# A nanobody against a Fis family transcriptional regulator

The target, a Fis family transcriptional regulator from Psychrosphaera, or possibly one domain of it: MRKTDKKIDNQIRQILTELCEDYFESVSGFKWLTHLVDYSNFPSSLKVICIFEQQSDIDQFLSFPTTANINQIQLLSVLNKKLTDVAIKIKKLDKLMQFDNEMSCLTEHNGNWANRLKTSY

The starting nanobody, with both chains numbered sequentially: QVQLVESGGGLVQAGGSLRLSCAASGFTFRKGTMHWYRQAPGKEREWVAAIISSSGYTHYADSVKGRFTISRDNAKNTVYLQMNSLKPEDTAVYYCNVQIYSRYGPVEDYWGQGTQVTVSS

Structure prediction before any mutation:
């Protein structure tokens, strides 16, 4: 990892820590999040993977089956603002956020998050 | 610093039982996934069982389902593998593995040194 990539990565880590503290603290079923990035294709490759306990918690958060995705819209707005404040401009915001869950990782990848994140994203 | 210490291995006759222990230190037990793996001579390491530390949900390899039980004791920061109805095919070095994550990633992956289980016919 290049020196400048490490600096950018640290900025992203700080932003995501703030997002967890300011936004996700009160979100039912949320467990943890991480980011994935290929710095040879930055910022387009940046993904934020939000991990909930199970799929039904994701569905509830996204207000499925309703047409109102207010929680997702608010989350993307907050995250995009934080990224823009450090000059990271995302062209396709709808591809920035991904949602996953502990139960699917347990049954599909034997609870191995390192493997699931490497092979599925 | 995360440390994993396995114990409880040994020699047992087919049909017998053993209980493996893995004492973990250096992390909050509620923020990870614990696994048992095994490796027989001349074979690749294979996954045996997993438990999500926070929820207690478990998953097992087909070869051990119904015979082995993974559990944890949060107060002792310890994960267990109760092995019943042991077969000579269960002979292997058994490894404890912990994948640790916080509210914000990355996933950290730690291994114990292993404990030998030998099942005689």
């Amino acid at each position: 990892m290049r020196k400048t990539d490490k600096k950018i990565d640290n900025q992203i880590r700080q932003i995501l820590t703030e997002l967890c503290e300011d936004y996700f603290e009160s979100v039912s079923g949320f467990k943890w999040l991480t980011h994935l990035v290929d710095y040879s294709n930055f910022p387009s490759s940046l993904k934020v993977i939000c991990i909930f306990e199970q799929q039904s918690d994701i569905d509830q958060f996204l207000s499925f089956p309703t047409t109102a995705n207010i929680n997702q819209i608010q989350l993307l707005s907050v995250l995009n603002k934080k990224l823009t404040d450090v000059a990271i401009k995302i062209k396709k915001l709808d591809k920035l956020m991904q949602f996953d869950n502990e139960m699917s990782c347990l049954t599909e990848h034997n609870g191995n998050w390192a493997n699931r994140l490497k092979t599925s994203y | 610093q995360v440390q994993l210490v396995e114990s409880g291995g040994g020699l047992v006759q087919a049909g017998g039982s053993l209980r493996l222990s893995c004492a973990a230190s250096g992390f909050t037990f509620r923020k990870g996934t614990m696994h048992w793996y095994r490796q027989a001579p001349g074979k690749e390491r294979e996954w045996v069982a997993a438990i999500i530390s926070s929820s207690g949900y478990t998953h097992y390899a087909d070869s051990v389902k119904g015979r082995f039980t993974i559990s944890r004791d949060n107060a002792k920061n310890t994960v267990y593998l109760q092995m019943n109805s042991l077969k000579p095919e269960d002979t292997a070095v058994y490894y404890c593995n912990v994948q640790i994550y916080s509210r914000y990633g990355p996933v950290e992956d730690y291994w114990g040194q292993g404990t030998q289980v030998t099942v005689s016919s």

All structures were computed, and the binding outcomes drawn from them are predictions, not measurements.

## The binding loops and their surroundings

The first step put glycine in place of the binder's His35, phenylalanine in place of Tyr104 and asparagine in place of Val107. The predicted interaction suffered greatly. In the parent, the best design so far, His35 hydrogen-bonded to the backbone of target Asn110 and Gly111. In CDR3, Tyr104 bonded to target Arg13 and His35, and Val107 lay against target Trp32. The variant could not be placed reliably, and no single swap could be blamed.

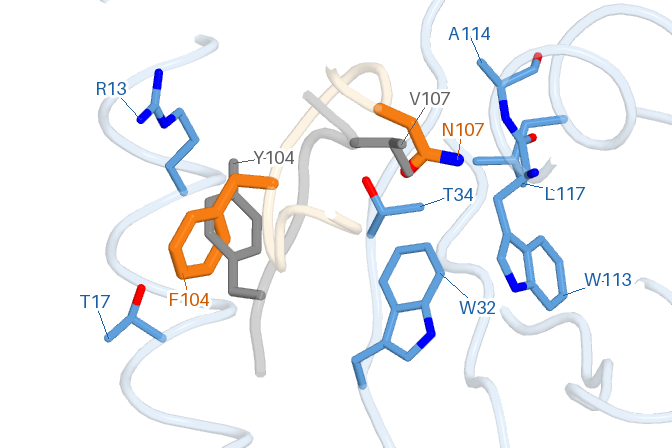
Phenylalanine at 104 and asparagine at 107, overlaid on the parent's pose near target Arg13 and Trp32, with old side chains gray, new ones orange and target residues blue. In every panel, a dashed line is a polar contact in that particular model; the discussion ignores those that don't recur across predictions.

Next came asparagine in place of Thr33 in CDR1, with leucine in place of Ala50 and phenylalanine in place of Ser55 in CDR2. Modelled binding fell far below the parent's. Thr33 had rested on target Gly111, while Ala50 grazed target Leu106 and Asn110, and Ser55 grazed target Glu53. Larger side chains may have crowded these sites, but no dependable complex emerged to show it.

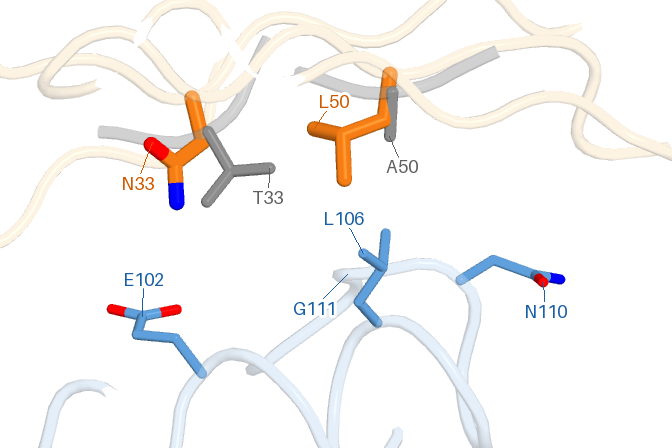
Leucine at 50 and asparagine at 33, with target Glu102, Leu106, Asn110 and Gly111.

## CDR3 along the target's strand

With tyrosine in place of Gly105, recognition was expected to deteriorate. The new ring packed against target Arg13, Leu16 and the strand from Leu33 to His35, hydrogen-bonding to the last. However, glycine's backbone bond with target Leu33 disappeared, as did binder contacts with target Gly111 and Asn112. Main-chain pairing apparently mattered more than the added surface.

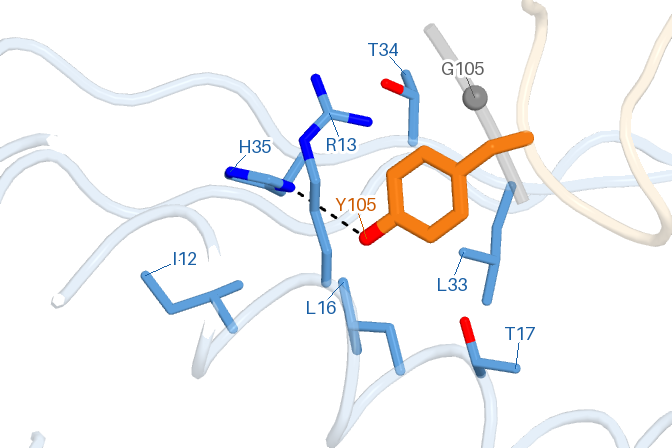
Tyrosine at 105 beside target Arg13, Leu16, Leu33 and His35.

A binder with phenylalanine in place of Tyr57, glutamate in place of Ser102 and glutamine in place of Arg103 was predicted to bind about as avidly as the parent, which was retained. Residue 57 still packed on target Met103, and residue 102 still only brushed target Trp32. Gln103 gave up arginine's salt bridge with target Glu25 but kept the contact with target Cys20 and the backbone bond with target Leu33. The salt bridge therefore seemed dispensable, unless another swap compensated.

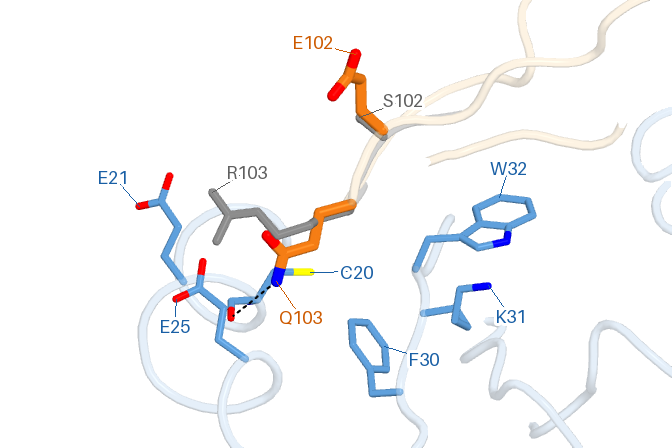
Glutamine at 103 and glutamate at 102 near target Cys20, Glu25 and Trp32.

## CDR2 beside Glu53 and the Leu106 helix

As for glycine in place of Ser55, predicted binding suffered severely. Serine had made only glancing contact with target Glu53, too little to explain the result, and the variant found no trustworthy pose. Glycine's flexibility may have loosened the CDR2 turn.

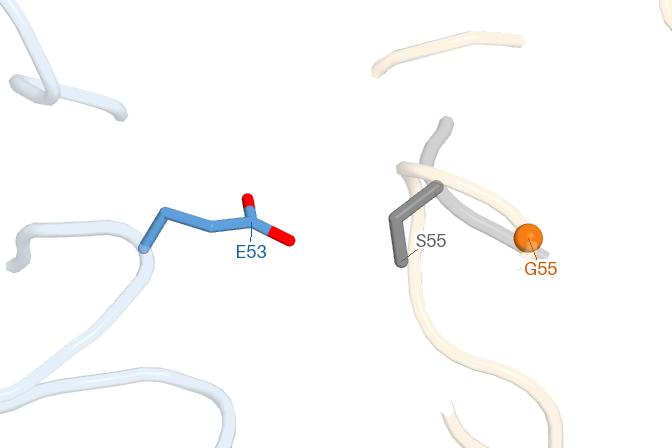
Glycine at 55 near target Glu53.

With phenylalanine in place of His59, computed binding was far worse. Histidine had packed on target Leu106, seemingly a suitable partner for phenylalanine, yet the variant's position on the target was uncertain. The site may have needed a smaller or more polar ring.

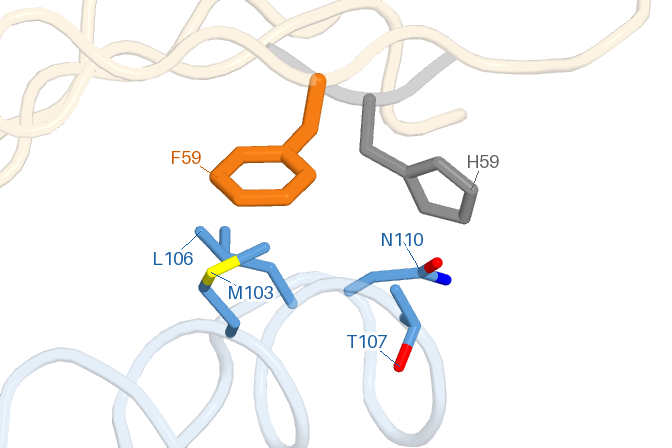
Phenylalanine at 59 with target Met103, Leu106, Thr107 and Asn110.

## CDR3 between Arg13 and Trp32

The next step isolated phenylalanine in place of Tyr104, and the modelled interaction suffered. Tyrosine had packed on target Arg13 and Leu16 while hydrogen-bonding to target Arg13 and His35. Phenylalanine lay against target Thr17 instead and bonded to Arg13 only through the backbone. The hydroxyl probably helped seat the ring at this partly polar site.

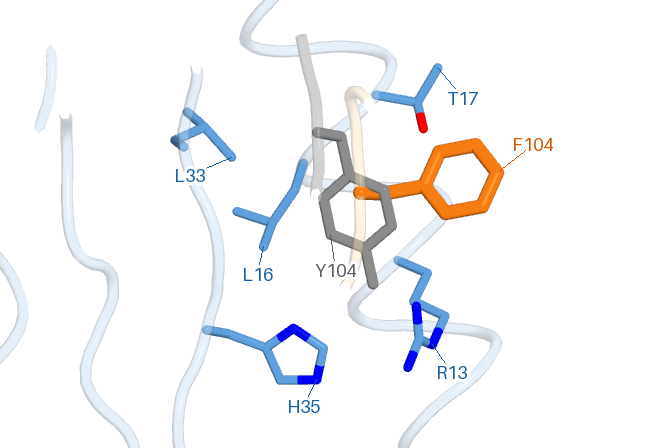
Phenylalanine at 104 among target Arg13, Leu16, Thr17 and His35.

After serine was put in place of Val107, predicted binding moved downward. Valine had packed on target Trp32, whereas serine made no lasting contact, and binder contacts with target Gly111 and Asn112 also lapsed. A small polar side chain was presumably a poor cover for the broad indole ring.

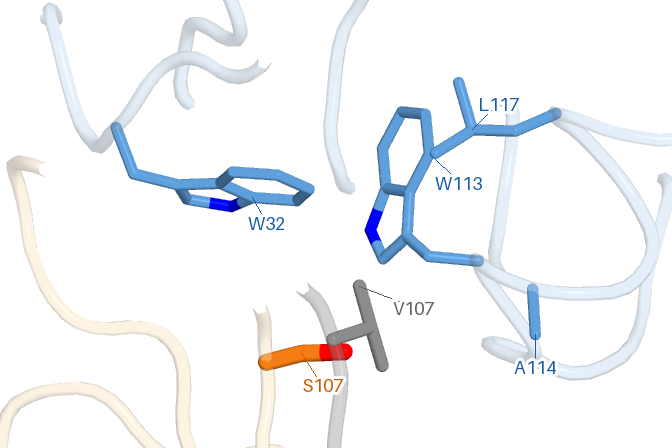
Serine at 107 near target Trp32 and Trp113.

Given phenylalanine in place of Tyr57, glycine in place of Arg103 and proline in place of Val107, recognition was expected to improve greatly, and this variant became the parent. Phe57 extended its packing from target Met103 to Leu106 and Thr107. Gly103 shed the contacts with target Cys20 and Glu25 but preserved the backbone bond with target Leu33. Pro107 kept a nonpolar surface against target Trp32 and may have stiffened the loop.

Elsewhere, binder Ala50 and Ile52 gained packing on target Leu106 and Met103, and binder Ser54 bonded to target Glu53. Binder His35 lost its bonds to the target backbone. The interface seemed to have resettled, though the gain could not be assigned to any one swap.

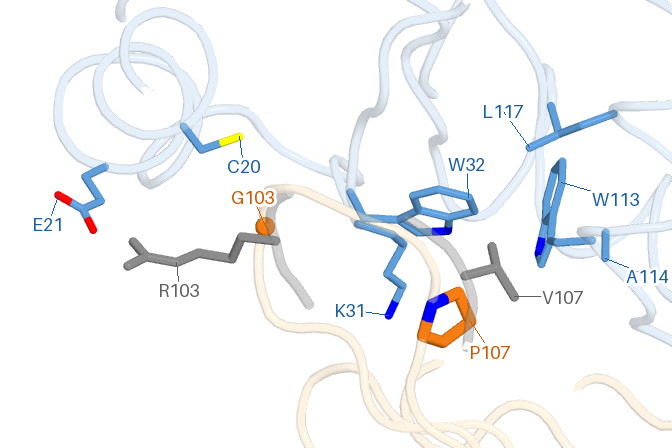
Glycine at 103 and proline at 107 with target Cys20, Trp32 and Trp113.

## The surface from Cys20 to Glu102

The binder with isoleucine in place of Tyr101 was predicted to bind less avidly than its new parent. Tyrosine had packed on target Trp32 and Glu102 and hydrogen-bonded to the glutamate. Isoleucine touched target Lys31 and Trp32 but lost Glu102. It apparently lacked the reach and the hydroxyl to link strand and helix.

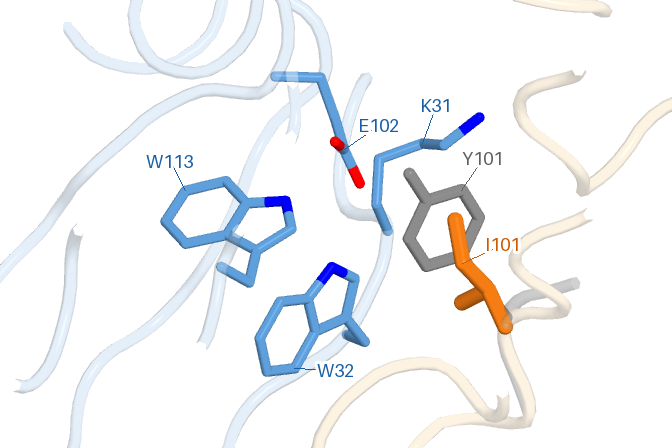
Isoleucine at 101 with target Lys31, Trp32, Glu102 and Trp113.

In the case of asparagine in place of Thr33, histidine in place of Ser55 and aspartate in place of Gly103, computed binding suffered badly. Residue 33 remained at the fringe of target Glu102. His55 kept a side-chain bond to target Glu53 and packed against it, but lost serine's backbone bond. Asp103 brought back contact with target Cys20, while binder Ala50 and Phe57 lost some packing on the Leu106 helix. The step could not separate these effects.

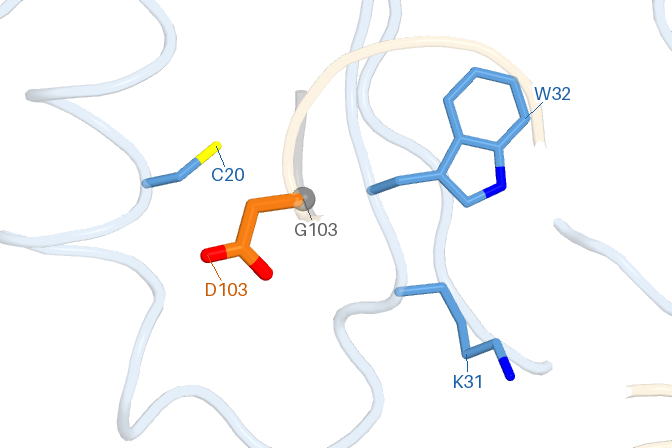
Aspartate at 103 near target Cys20, Lys31 and Trp32.

With valine in place of Ile100 in CDR3, predicted binding was better, and the swap was carried forward. Neither residue made steady contact with the target, so any explanation was indirect. Neighbouring Tyr101 gained a hydrogen bond to target Trp113, while binder Ile52 and Ser54 lost contacts with target Met103 and Lys31. The smaller side chain may have let the loop settle differently.

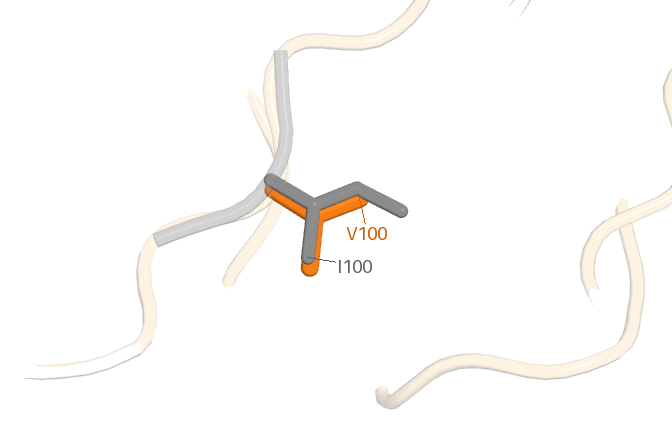
Valine at 100, with no target residue near enough to be drawn.

When glutamine was put in place of Gly103, the modelled interaction suffered heavily. The backbone bond with target Leu33 survived and the side chain packed on target Cys20, but binder Thr33, Ile52 and Tyr104 lost contacts with target Glu102, Glu53 and Thr17, respectively. Glutamine had seemed tolerable earlier, but the comparison then was with arginine, another long side chain.

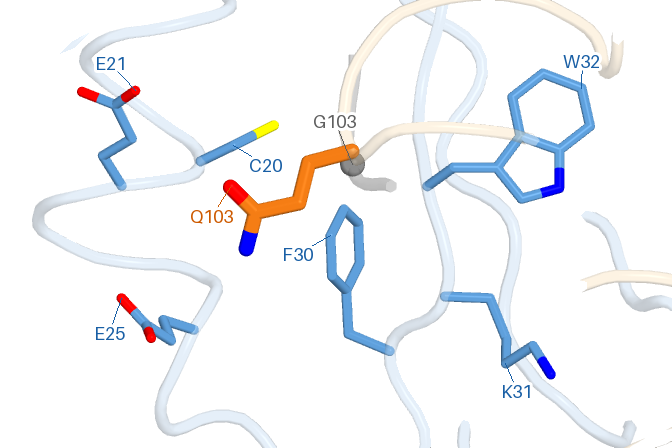
Glutamine at 103 near target Cys20, Glu25 and Trp32.

The following step put isoleucine in place of Tyr101, glycine in place of Ser102 and glutamate in place of Asp109. Binding, as modelled, dropped steeply. Ile101 packed on target Lys31 and Trp32 but forfeited tyrosine's bonds to target Glu102 and Trp113. Binder residues 102 and 109 had no steady partners before or after. Losing tyrosine probably contributed, though the other swaps may have added to the cost by altering the loop.

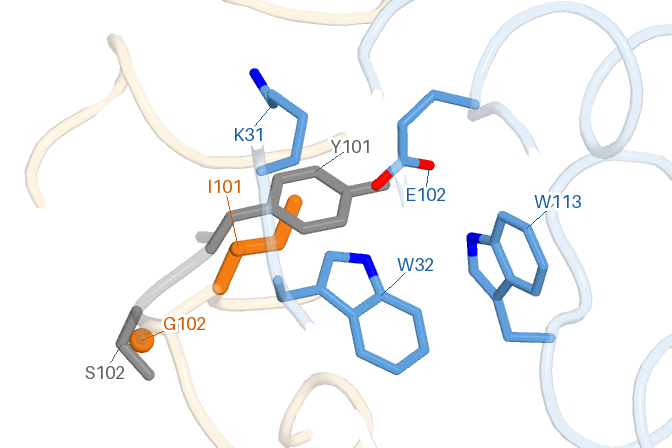
Isoleucine at 101 and glycine at 102 with target Lys31, Trp32, Glu102 and Trp113.

With alanine in place of Gly103, recognition was expected to deteriorate sharply. Alanine touched target Cys20 and kept the backbone bond with target Leu33, yet bonds from binder Thr33 to target Glu102 and from binder Tyr101 to target Trp113 vanished. Arginine, glutamine, aspartate and alanine had all touched Cys20, and all belonged to designs predicted to bind less well than those with glycine. This suggested that the loop needed glycine's close approach or backbone freedom.

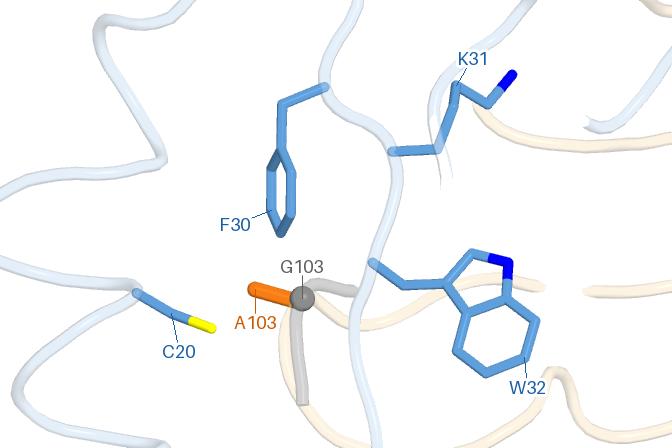
Alanine at 103 beside target Cys20, Phe30, Lys31 and Trp32.

## CDR1 opposite Glu102

A binder with serine in place of Gly32, valine in place of Thr33 and isoleucine in place of Tyr101 was expected to bind less avidly than the parent. Residue 32 stayed clear of the target. Thr33 had bonded to target Glu102 and packed on target Leu106, whereas valine, similar in shape but without a hydroxyl, only skimmed the glutamate. Ile101 again lost the bonds to target Glu102 and Trp113, so valine's share of the decline was unclear.

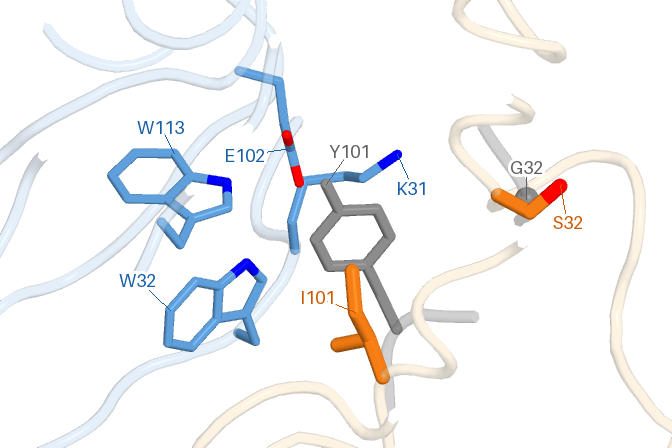
Isoleucine at 101 and serine at 32 with target Lys31, Trp32, Glu102 and Trp113.

As for isoleucine in place of Thr33, predicted binding suffered. Isoleucine packed against target Glu102 but could not hydrogen-bond to it, and the contact with target Leu106 was lost. Binder Tyr101 and Pro107 also lost contact with target Trp113. Together with the asparagine and valine variants, this suggested a site suited to a compact side chain bearing a hydroxyl.

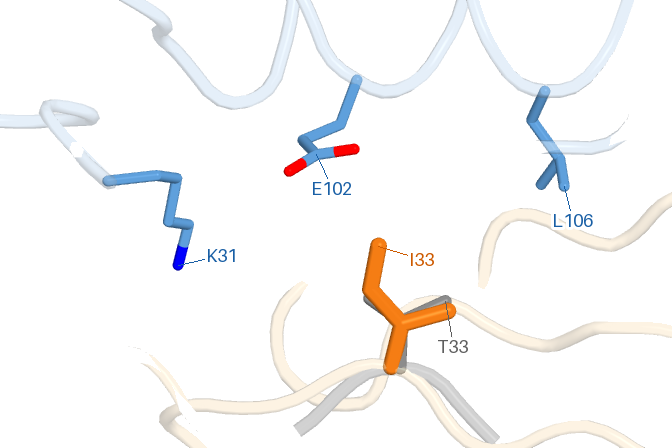
Isoleucine at 33 with target Lys31, Glu102 and Leu106.

## The whole interface

The best design carried phenylalanine in place of Tyr57, valine in place of Ile100, glycine in place of Arg103 and proline in place of Val107. It was predicted to bind far better than the starting nanobody, with a confidently modelled interface.

Its sequence: QVQLVESGGGLVQAGGSLRLSCAASGFTFRKGTMHWYRQAPGKEREWVAAIISSSGFTHYADSVKGRFTISRDNAKNTVYLQMNSLKPEDTAVYYCNVQVYSGYGPPEDYWGQGTQVTVSS

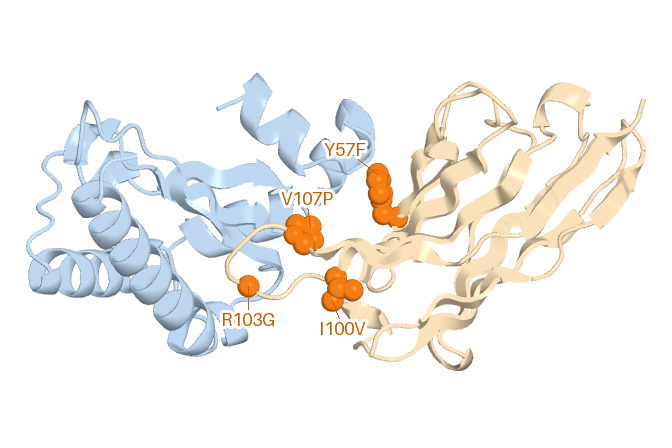
The whole final complex, with the target pale blue, the binder pale orange and the side chains that differ from the start as orange spheres.

The predictions favored a CDR3 paired with the backbone of target Leu33 through glycines at 103 and 105. They favored tyrosine at 101, linking target Trp32, Glu102 and Trp113, and at 104, packing by target Arg13 and Leu16 and bonding to target His35. A nonpolar residue at 107, proline in the best design, suited target Trp32, and valine was preferred to isoleucine at 100, away from the target.

Along the target's Glu102 to Thr107 helix, the favored design offered Thr33 as a hydrogen-bond donor and Ile52, Phe57 and His59 as packing surfaces. Its Ser54 and Ser55 bonded to target Glu53.

The predictions argued against side chains at 103, bulk at 105, serine at 107, glycine at 55 and phenylalanine at 59. They also disfavored trading the hydroxyl-bearing residues at 33, 101 and 104 for purely hydrophobic ones.